# Mutating a helical minibinder against an ArsR family regulator

The target was an ArsR family transcriptional regulator. Its binding site was mostly helical: a long stretch of aromatic and aliphatic side chains toward the C-terminus, beside a patch of hydrophobic and charged residues from nearer the N-terminus.

Target sequence: MDDDQLDAIFQALSNPTRRALIEELATGPANVTELAEPHDMSLAAVSKHLQVLADAGLIEVEQDGRVRQCHLEAAPLSVAFSWLTQYRVFWEDRLDALADHLEHETND

The starting binder had 93 residues in three helices: PSEKQRERLRRVEEYKELMSKELEKLRKVAEETGDEKLKEIVEDLEEILEQMTEILRLLAAIGVSEEIVEEYIAFLRIQYIILRTIVREYESQ

Predicted complex (target, then binder):
Amino acid sequence: MDDDQLDAIFQALSNPTRRALIEELATGPANVTELAEPHDMSLAAVSKHLQVLADAGLIEVEQDGRVRQCHLEAAPLSVAFSWLTQYRVFWEDRLDALADHLEHETND
Amino acid sequence: PSEKQRERLRRVEEYKELMSKELEKLRKVAEETGDEKLKEIVEDLEEILEQMTEILRLLAAIGVSEEIVEEYIAFLRIQYIILRTIVREYESQ
Repeated sequence: MDDDQLDAIFQALSNPTRRALIEELATGPANVTELAEPHDMSLAAVSKHLQVLADAGLIEVEQDGRVRQCHLEAAPLSVAFSWLTQYRVFWEDRLDALADHLEHETND
Repeated sequence: PSEKQRERLRRVEEYKELMSKELEKLRKVAEETGDEKLKEIVEDLEEILEQMTEILRLLAAIGVSEEIVEEYIAFLRIQYIILRTIVREYESQ
């Protein structure tokens, strides 16, 4: 995973409305009307935010007859958690190197 | 964002700030002594800290997988204690 993927996720979630939409979708799929109602927004305005999230891969829009259902995609979140886990390993290795370095320096 | 989300974000920033201050002490030591190995290790730790906390802030702000986010915040607390201990032991020498 590279920084461009993380940057895309950050950019898509820079807006508080889009973060709230993701939080709602974390509880289950919803259509555009259901997502618009709590935010007191036009369907057009919410649809624009949803398109930004979809373009970043954070949600998927599935057509079921005349109804469009939005649901949260796990893959970008899994990517973020994977990087967090990798940085945790890197941190522990570098912290061990720090302790070893300072101990040898002071024992001289 | 909910009150719990705001609290998590505050804790992430608090630990980042505390850990950054400890690393700055070591960076100054590296500069004063010309210890290039220490400088490299400190620079690595500073970069990793920035990246971990950026990702963790994103996840905390979204509000999903809250239990995993709490686990990583607890990890930061433990790492701060370890780092502080290393620095204090060095300073007492």

All binding outcomes here were predicted from computed target–binder structures, and neither was measured. Each variant was built on the working design, the best one so far. Residues belong to the binder unless marked as the target's.

## Q5->E and I62->L

Predicted affinity was essentially unchanged by this pair, which was not kept. In helix 1, E5 put a negative charge near target E23. In helix 2, L62 retained isoleucine's contact with target I22 but lost target L13.

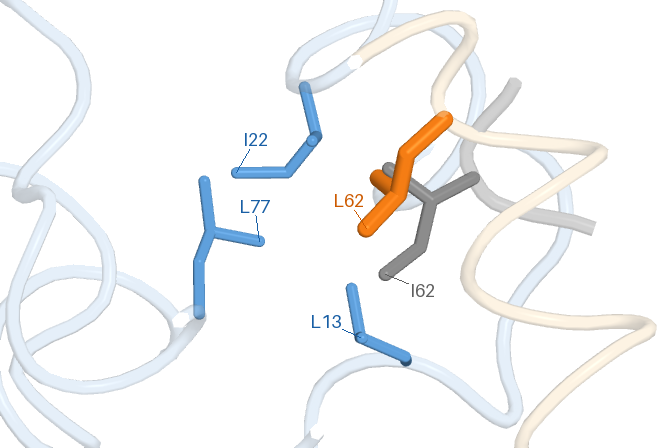
I62->L, with the old side chain gray, the new one orange, and target L13, I22 and L77 blue. The close-ups each come from a single predicted structure, whose polar contacts are dashed; a bond that most other predictions lack is treated as absent in the text.

## L58->Y, I68->Y and Y72->F

These mutations were computed to be neutral together and were dropped. In helix 2, L58 had rested against target F10 and L13, whereas tyrosine found no stable partner. In helix 3, Y68 still met target F81, while F72, lacking a hydroxyl, lost the hydrogen bond to target T85.

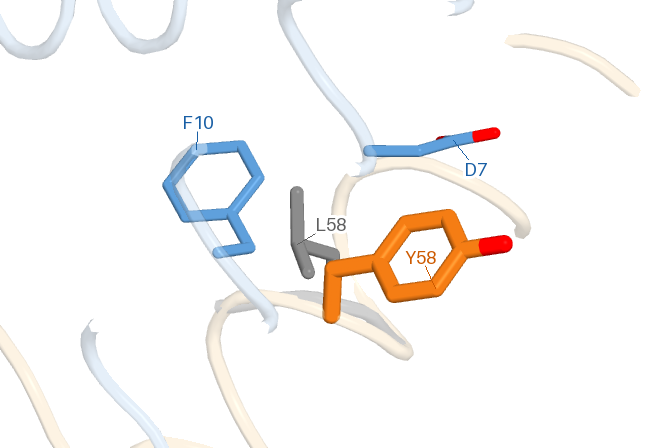
L58->Y with target D7 and F10.

## L45->Q, M52->W and I55->L

The calculation strongly disfavored this helix 2 variant, leaving the working design unchanged. The original side chains had covered a largely hydrophobic strip from target A80 to L98. No reliable pose emerged, so burying polar glutamine or crowding in tryptophan were only possible explanations.

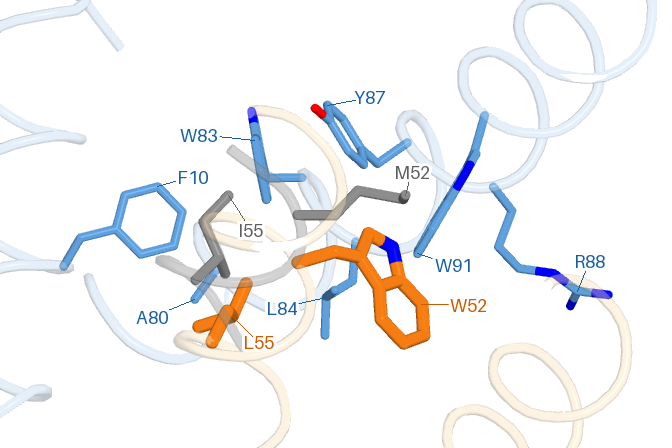
I55->L and M52->W with target W83, L84, Y87 and W91.

## Q5->Y and Y90->V

This pair made little difference to predicted affinity and was set aside. Y5 made no lasting contact. Near the end of helix 3, valine still reached target L102, suggesting that this contact did not need a ring.

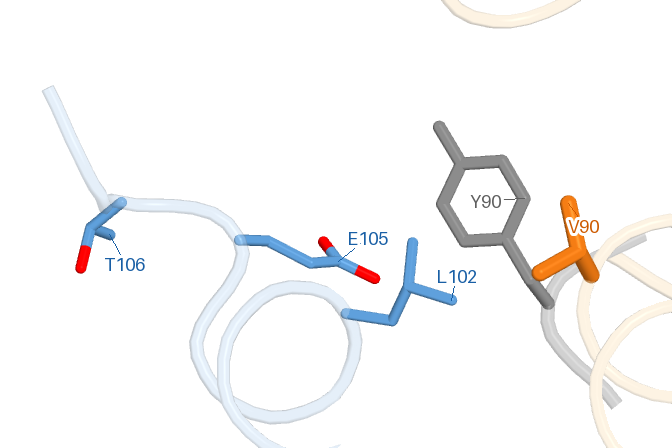
Y90->V with target L102, E105 and T106.

## L26->F and Y90->F

The calculation had no preference for the two phenylalanines, and neither was retained. In helix 1, F26 kept leucine's contact with target L98 and added target L102, which F90 also touched. Lost packing by L83 and I86 may have offset that addition.

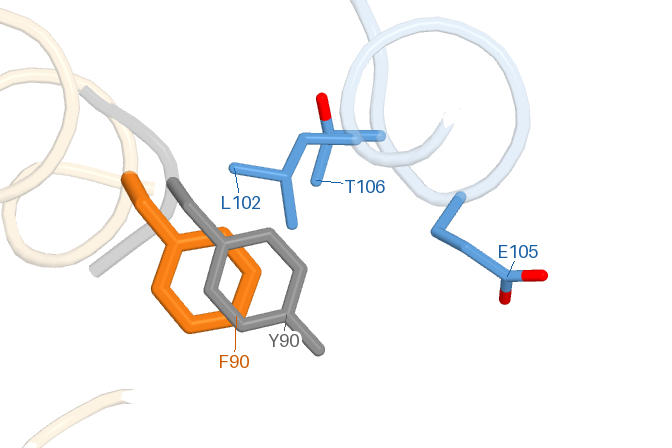
Y90->F with target L102, E105 and T106.

## L45->Y and F75->K

Predicted affinity decreased sharply, and the pair was discarded. L45 had sat among target W91, R94, L95 and L98, and F75, in helix 3, against target R88 and E92. The variant could not be placed reliably. Tyrosine may have been too bulky, or lysine repelled by the target's arginine.

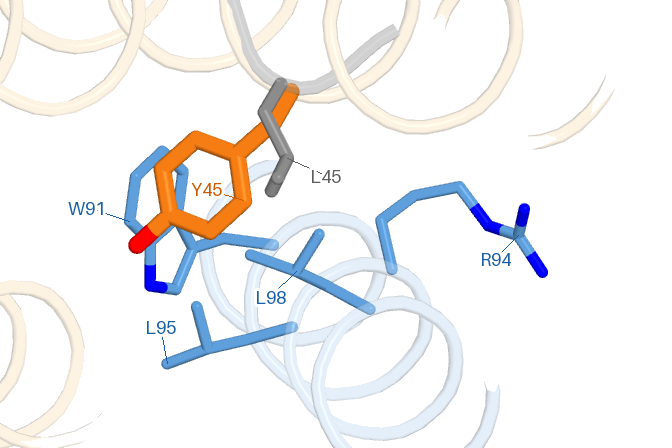
L45->Y with target W91, R94, L95 and L98.

## Q5->S, L45->W and E54->I

This combination was computed to be highly unfavorable and was dropped; its pose was uncertain. Q5 and E54 had only grazed the target, making the large tryptophan at the closely packed position 45 the likeliest cause, though it was not tested alone.

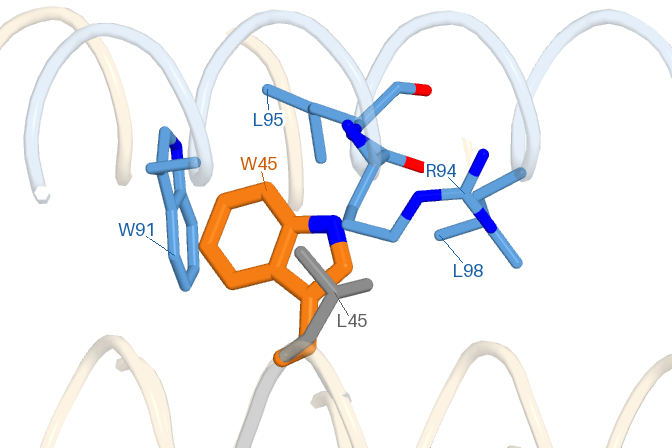
L45->W with target W91, R94, L95 and L98.

## I62->V and I68->R

Predicted affinity increased, and this variant became the working design. Near the end of helix 2, position 62 moved from target L13 and I22 to target A26, L72 and L77. R68 preserved the packing on target F81, as arginine's long side chain can.

Nearby, L58 left target F10 and L13 for target R19, I22 and E23, and R57 gained a salt bridge to target E23. The smaller valine may have let the helix settle differently, but neither mutation could be credited separately.

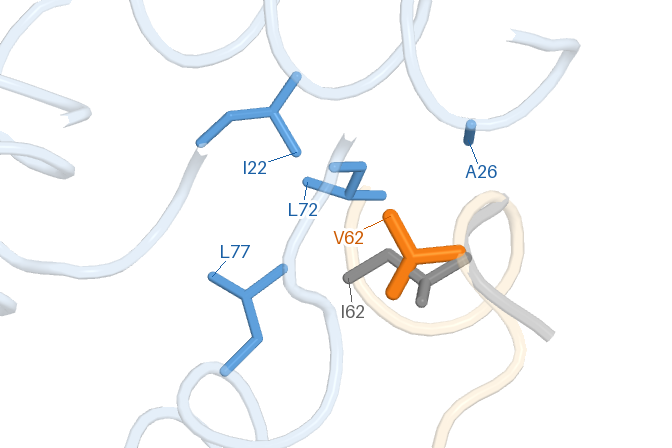
I62->V with target I22, A26, L72 and L77.

## Q51->W and L56->T

These helix 2 mutations left predicted affinity about level and were not adopted. W51 added target S14 to the existing contact with target Y87, while the shorter, more polar T56 nearly lost target L84. The effects may have cancelled.

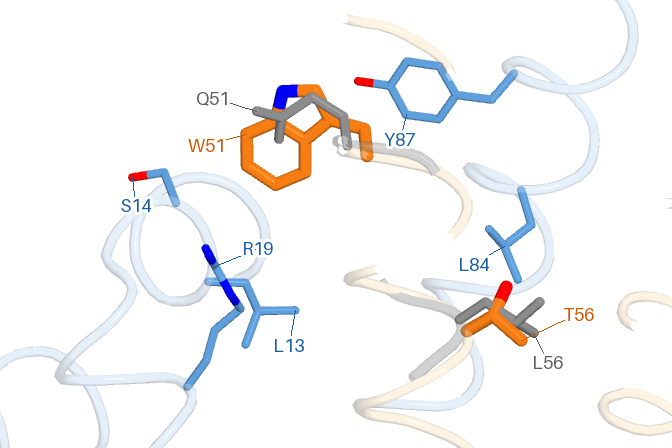
Q51->W and L56->T with target S14, L84 and Y87.

## Q51->G, L58->F and Y72->N

The calculation favored this variant, and all three mutations entered the working design. F58 kept leucine's contacts with target R19, I22 and E23 and also reached target L13 and L77, suggesting that a nonpolar ring filled this patch more fully.

G51 gave up most contact with target Y87. N72 exchanged tyrosine's hydrogen bonding to target T85 for a bond to target R88, while staying against target L84. Any of the three could have contributed.

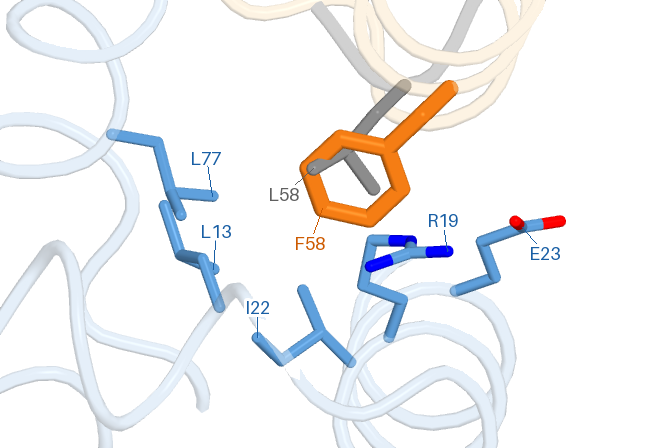
L58->F with target L13, R19, I22, E23 and L77.

## E31->I, S65->E and I82->P

This set was computed to be unfavorable and was left behind. Its direct contacts did not explain why: position 31 in helix 1 stayed off the interface, loop residue 65 on target F81, and position 82 on target L95. Proline may have distorted helix 3; elsewhere, L38 and L45 lost packing.

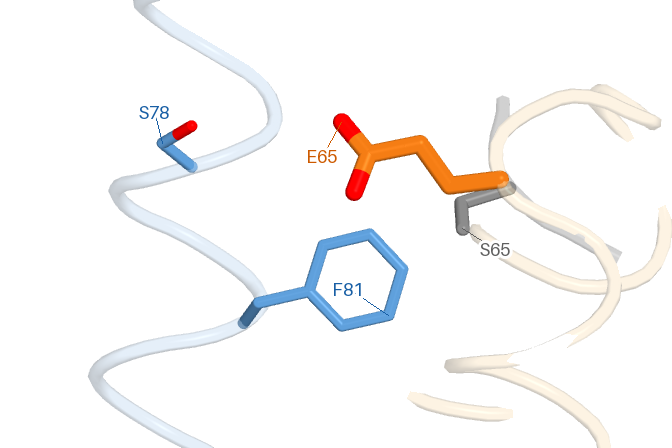
S65->E with target S78 and F81.

## L38->F, F58->Y and N72->F

A large decrease in predicted affinity ruled this variant out. In helix 2, F38 added target L98 to leucine's contacts. However, Y58 left target R19, I22 and E23 for target L58 and A80, and F72 could not hydrogen-bond to target R88. The salt bridge from E54 to target R19 also disappeared, so lost polar pairing may have outweighed the new packing.

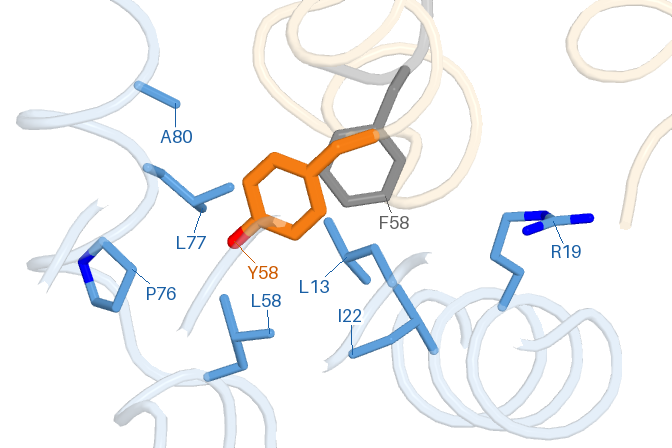
F58->Y with target L13, R19, I22, L58, L77 and A80.

## L38->V and Q93->R

Neither favored nor disfavored by the calculation, this pair was not carried forward. The terminal R93 added hydrogen bonds to target T106 and the backbone of target L102. The shorter V38 traded target H101 and L102 for target L98, perhaps cancelling any benefit.

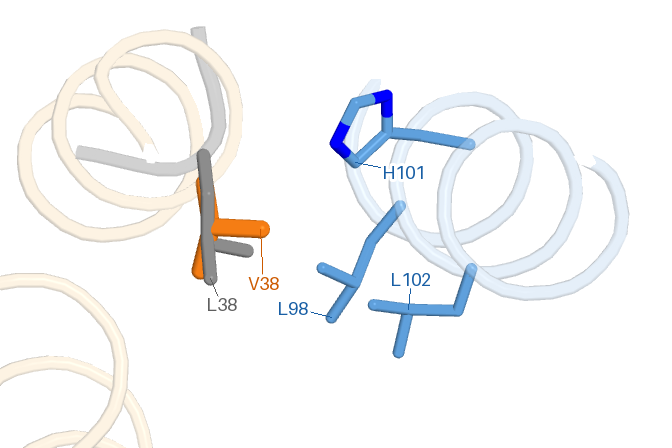
L38->V with target L98, H101 and L102.

## I55->L and I86->L

Predicted affinity held steady, so both isoleucines stayed. L55 kept target W83 and L84 and added target Y87, while L86 in helix 3 kept target L95 and A99 but lost target L98. These sites appeared to tolerate a change in branching.

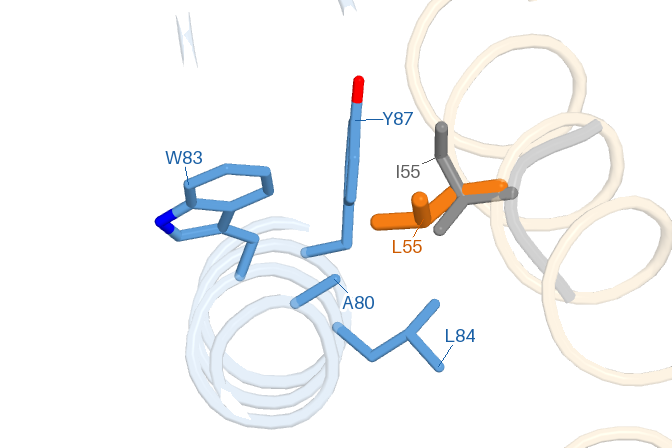
I55->L with target A80, W83, L84 and Y87.

## L59->M, I82->R and Q93->Y

These mutations were strongly disfavored by the calculation and discarded. In helix 2, M59 held target A80 and F81 but lost target L84. R82 gained a salt bridge to target D96, and Y93 remained on target T106. Meanwhile, E54 and R57 lost their salt bridges and F58 left target I22, suggesting a costly shift of helix 2.

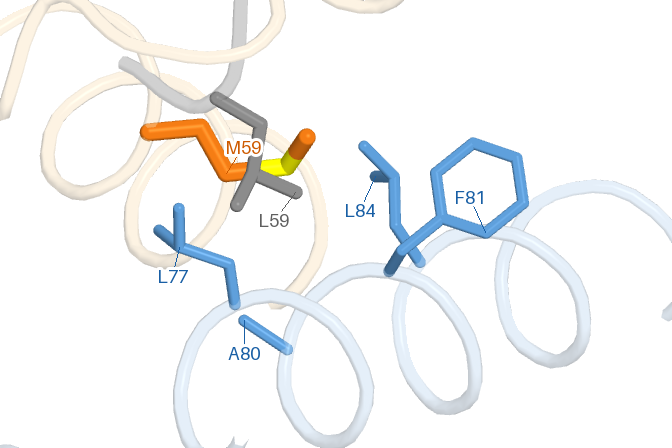
L59->M with target L77, A80, F81 and L84.

## K37->T, L38->Q and F58->Y

Predicted affinity decreased with these helix 2 mutations, and the working design stood. T37 and Q38 kept their predecessors' partners around target H101, but Y58 abandoned the phenylalanine's patch for target F10. The E54 and R57 salt bridges were lost too. The added hydroxyl may have fitted that patch poorly.

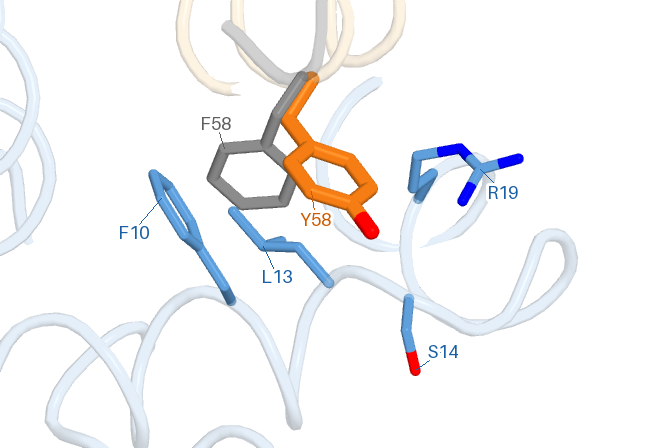
F58->Y with target F10, L13, S14 and R19.

## I48->D and F58->R

The two charged replacements were computed to be very unfavorable and were not kept. In mid-helix 2, D48 lost target Y87 but formed a salt bridge with target R94. R58 left its patch to pair with target D7, and the E54 and R57 bridges broke. The new ion pairs probably could not repay the lost packing and the cost of placing aspartate against target F90 and W91.

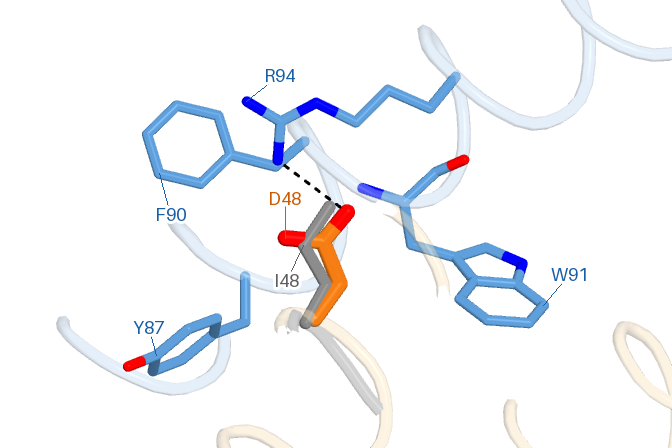
I48->D with target Y87, F90, W91 and R94.

## The final design

The best design carried Q51->G, L58->F, I62->V, I68->R and Y72->N, and the calculation strongly favored it over the start. Its interface was modeled with confidence, though real binding remained untested.

Final sequence: PSEKQRERLRRVEEYKELMSKELEKLRKVAEETGDEKLKEIVEDLEEILEGMTEILRFLAAVGVSEERVEENIAFLRIQYIILRTIVREYESQ

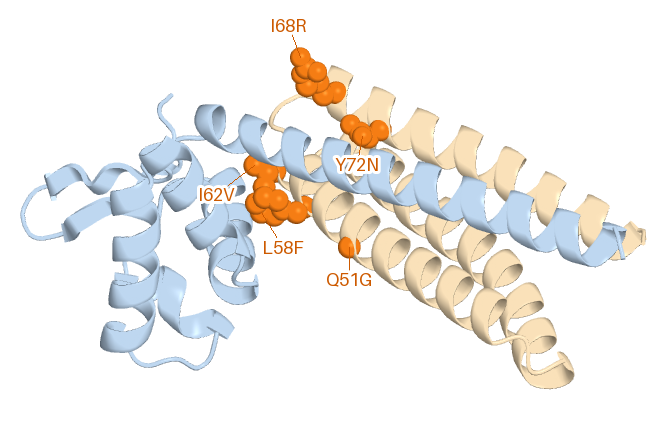
The final complex, with the target pale blue, the binder pale orange, and side chains that differ from the start as orange spheres.

## What this target wants from a binder

The predictions favored a continuous nonpolar face along the target's C-terminal helical stretch. I41, L45, I48, M52, I55 and L59 supplied it from helix 2, supported by F75, I82, L83 and I86 from helix 3. Leucine looked safest at 45, where every variant with a polar or aromatic replacement was strongly disfavored, always alongside other mutations.

At the patch around target L13, I22 and L77, the favored combination had phenylalanine at 58 and a small valine at 62, flanked by salt bridges from E54 to target R19 and from R57 to target E23. Elsewhere, acidic D44 paired with target R94, the amides of N72 and Q79 hydrogen-bonded to target R88 and W91, and R68 lay against target F81. Position 90 accepted either a ring or valine.

The predictions argued against combinations that put charge at 48, proline or arginine at 82, or tyrosine or arginine in place of F58. A new salt bridge did not rescue variants that disturbed the existing packing and charge pairs.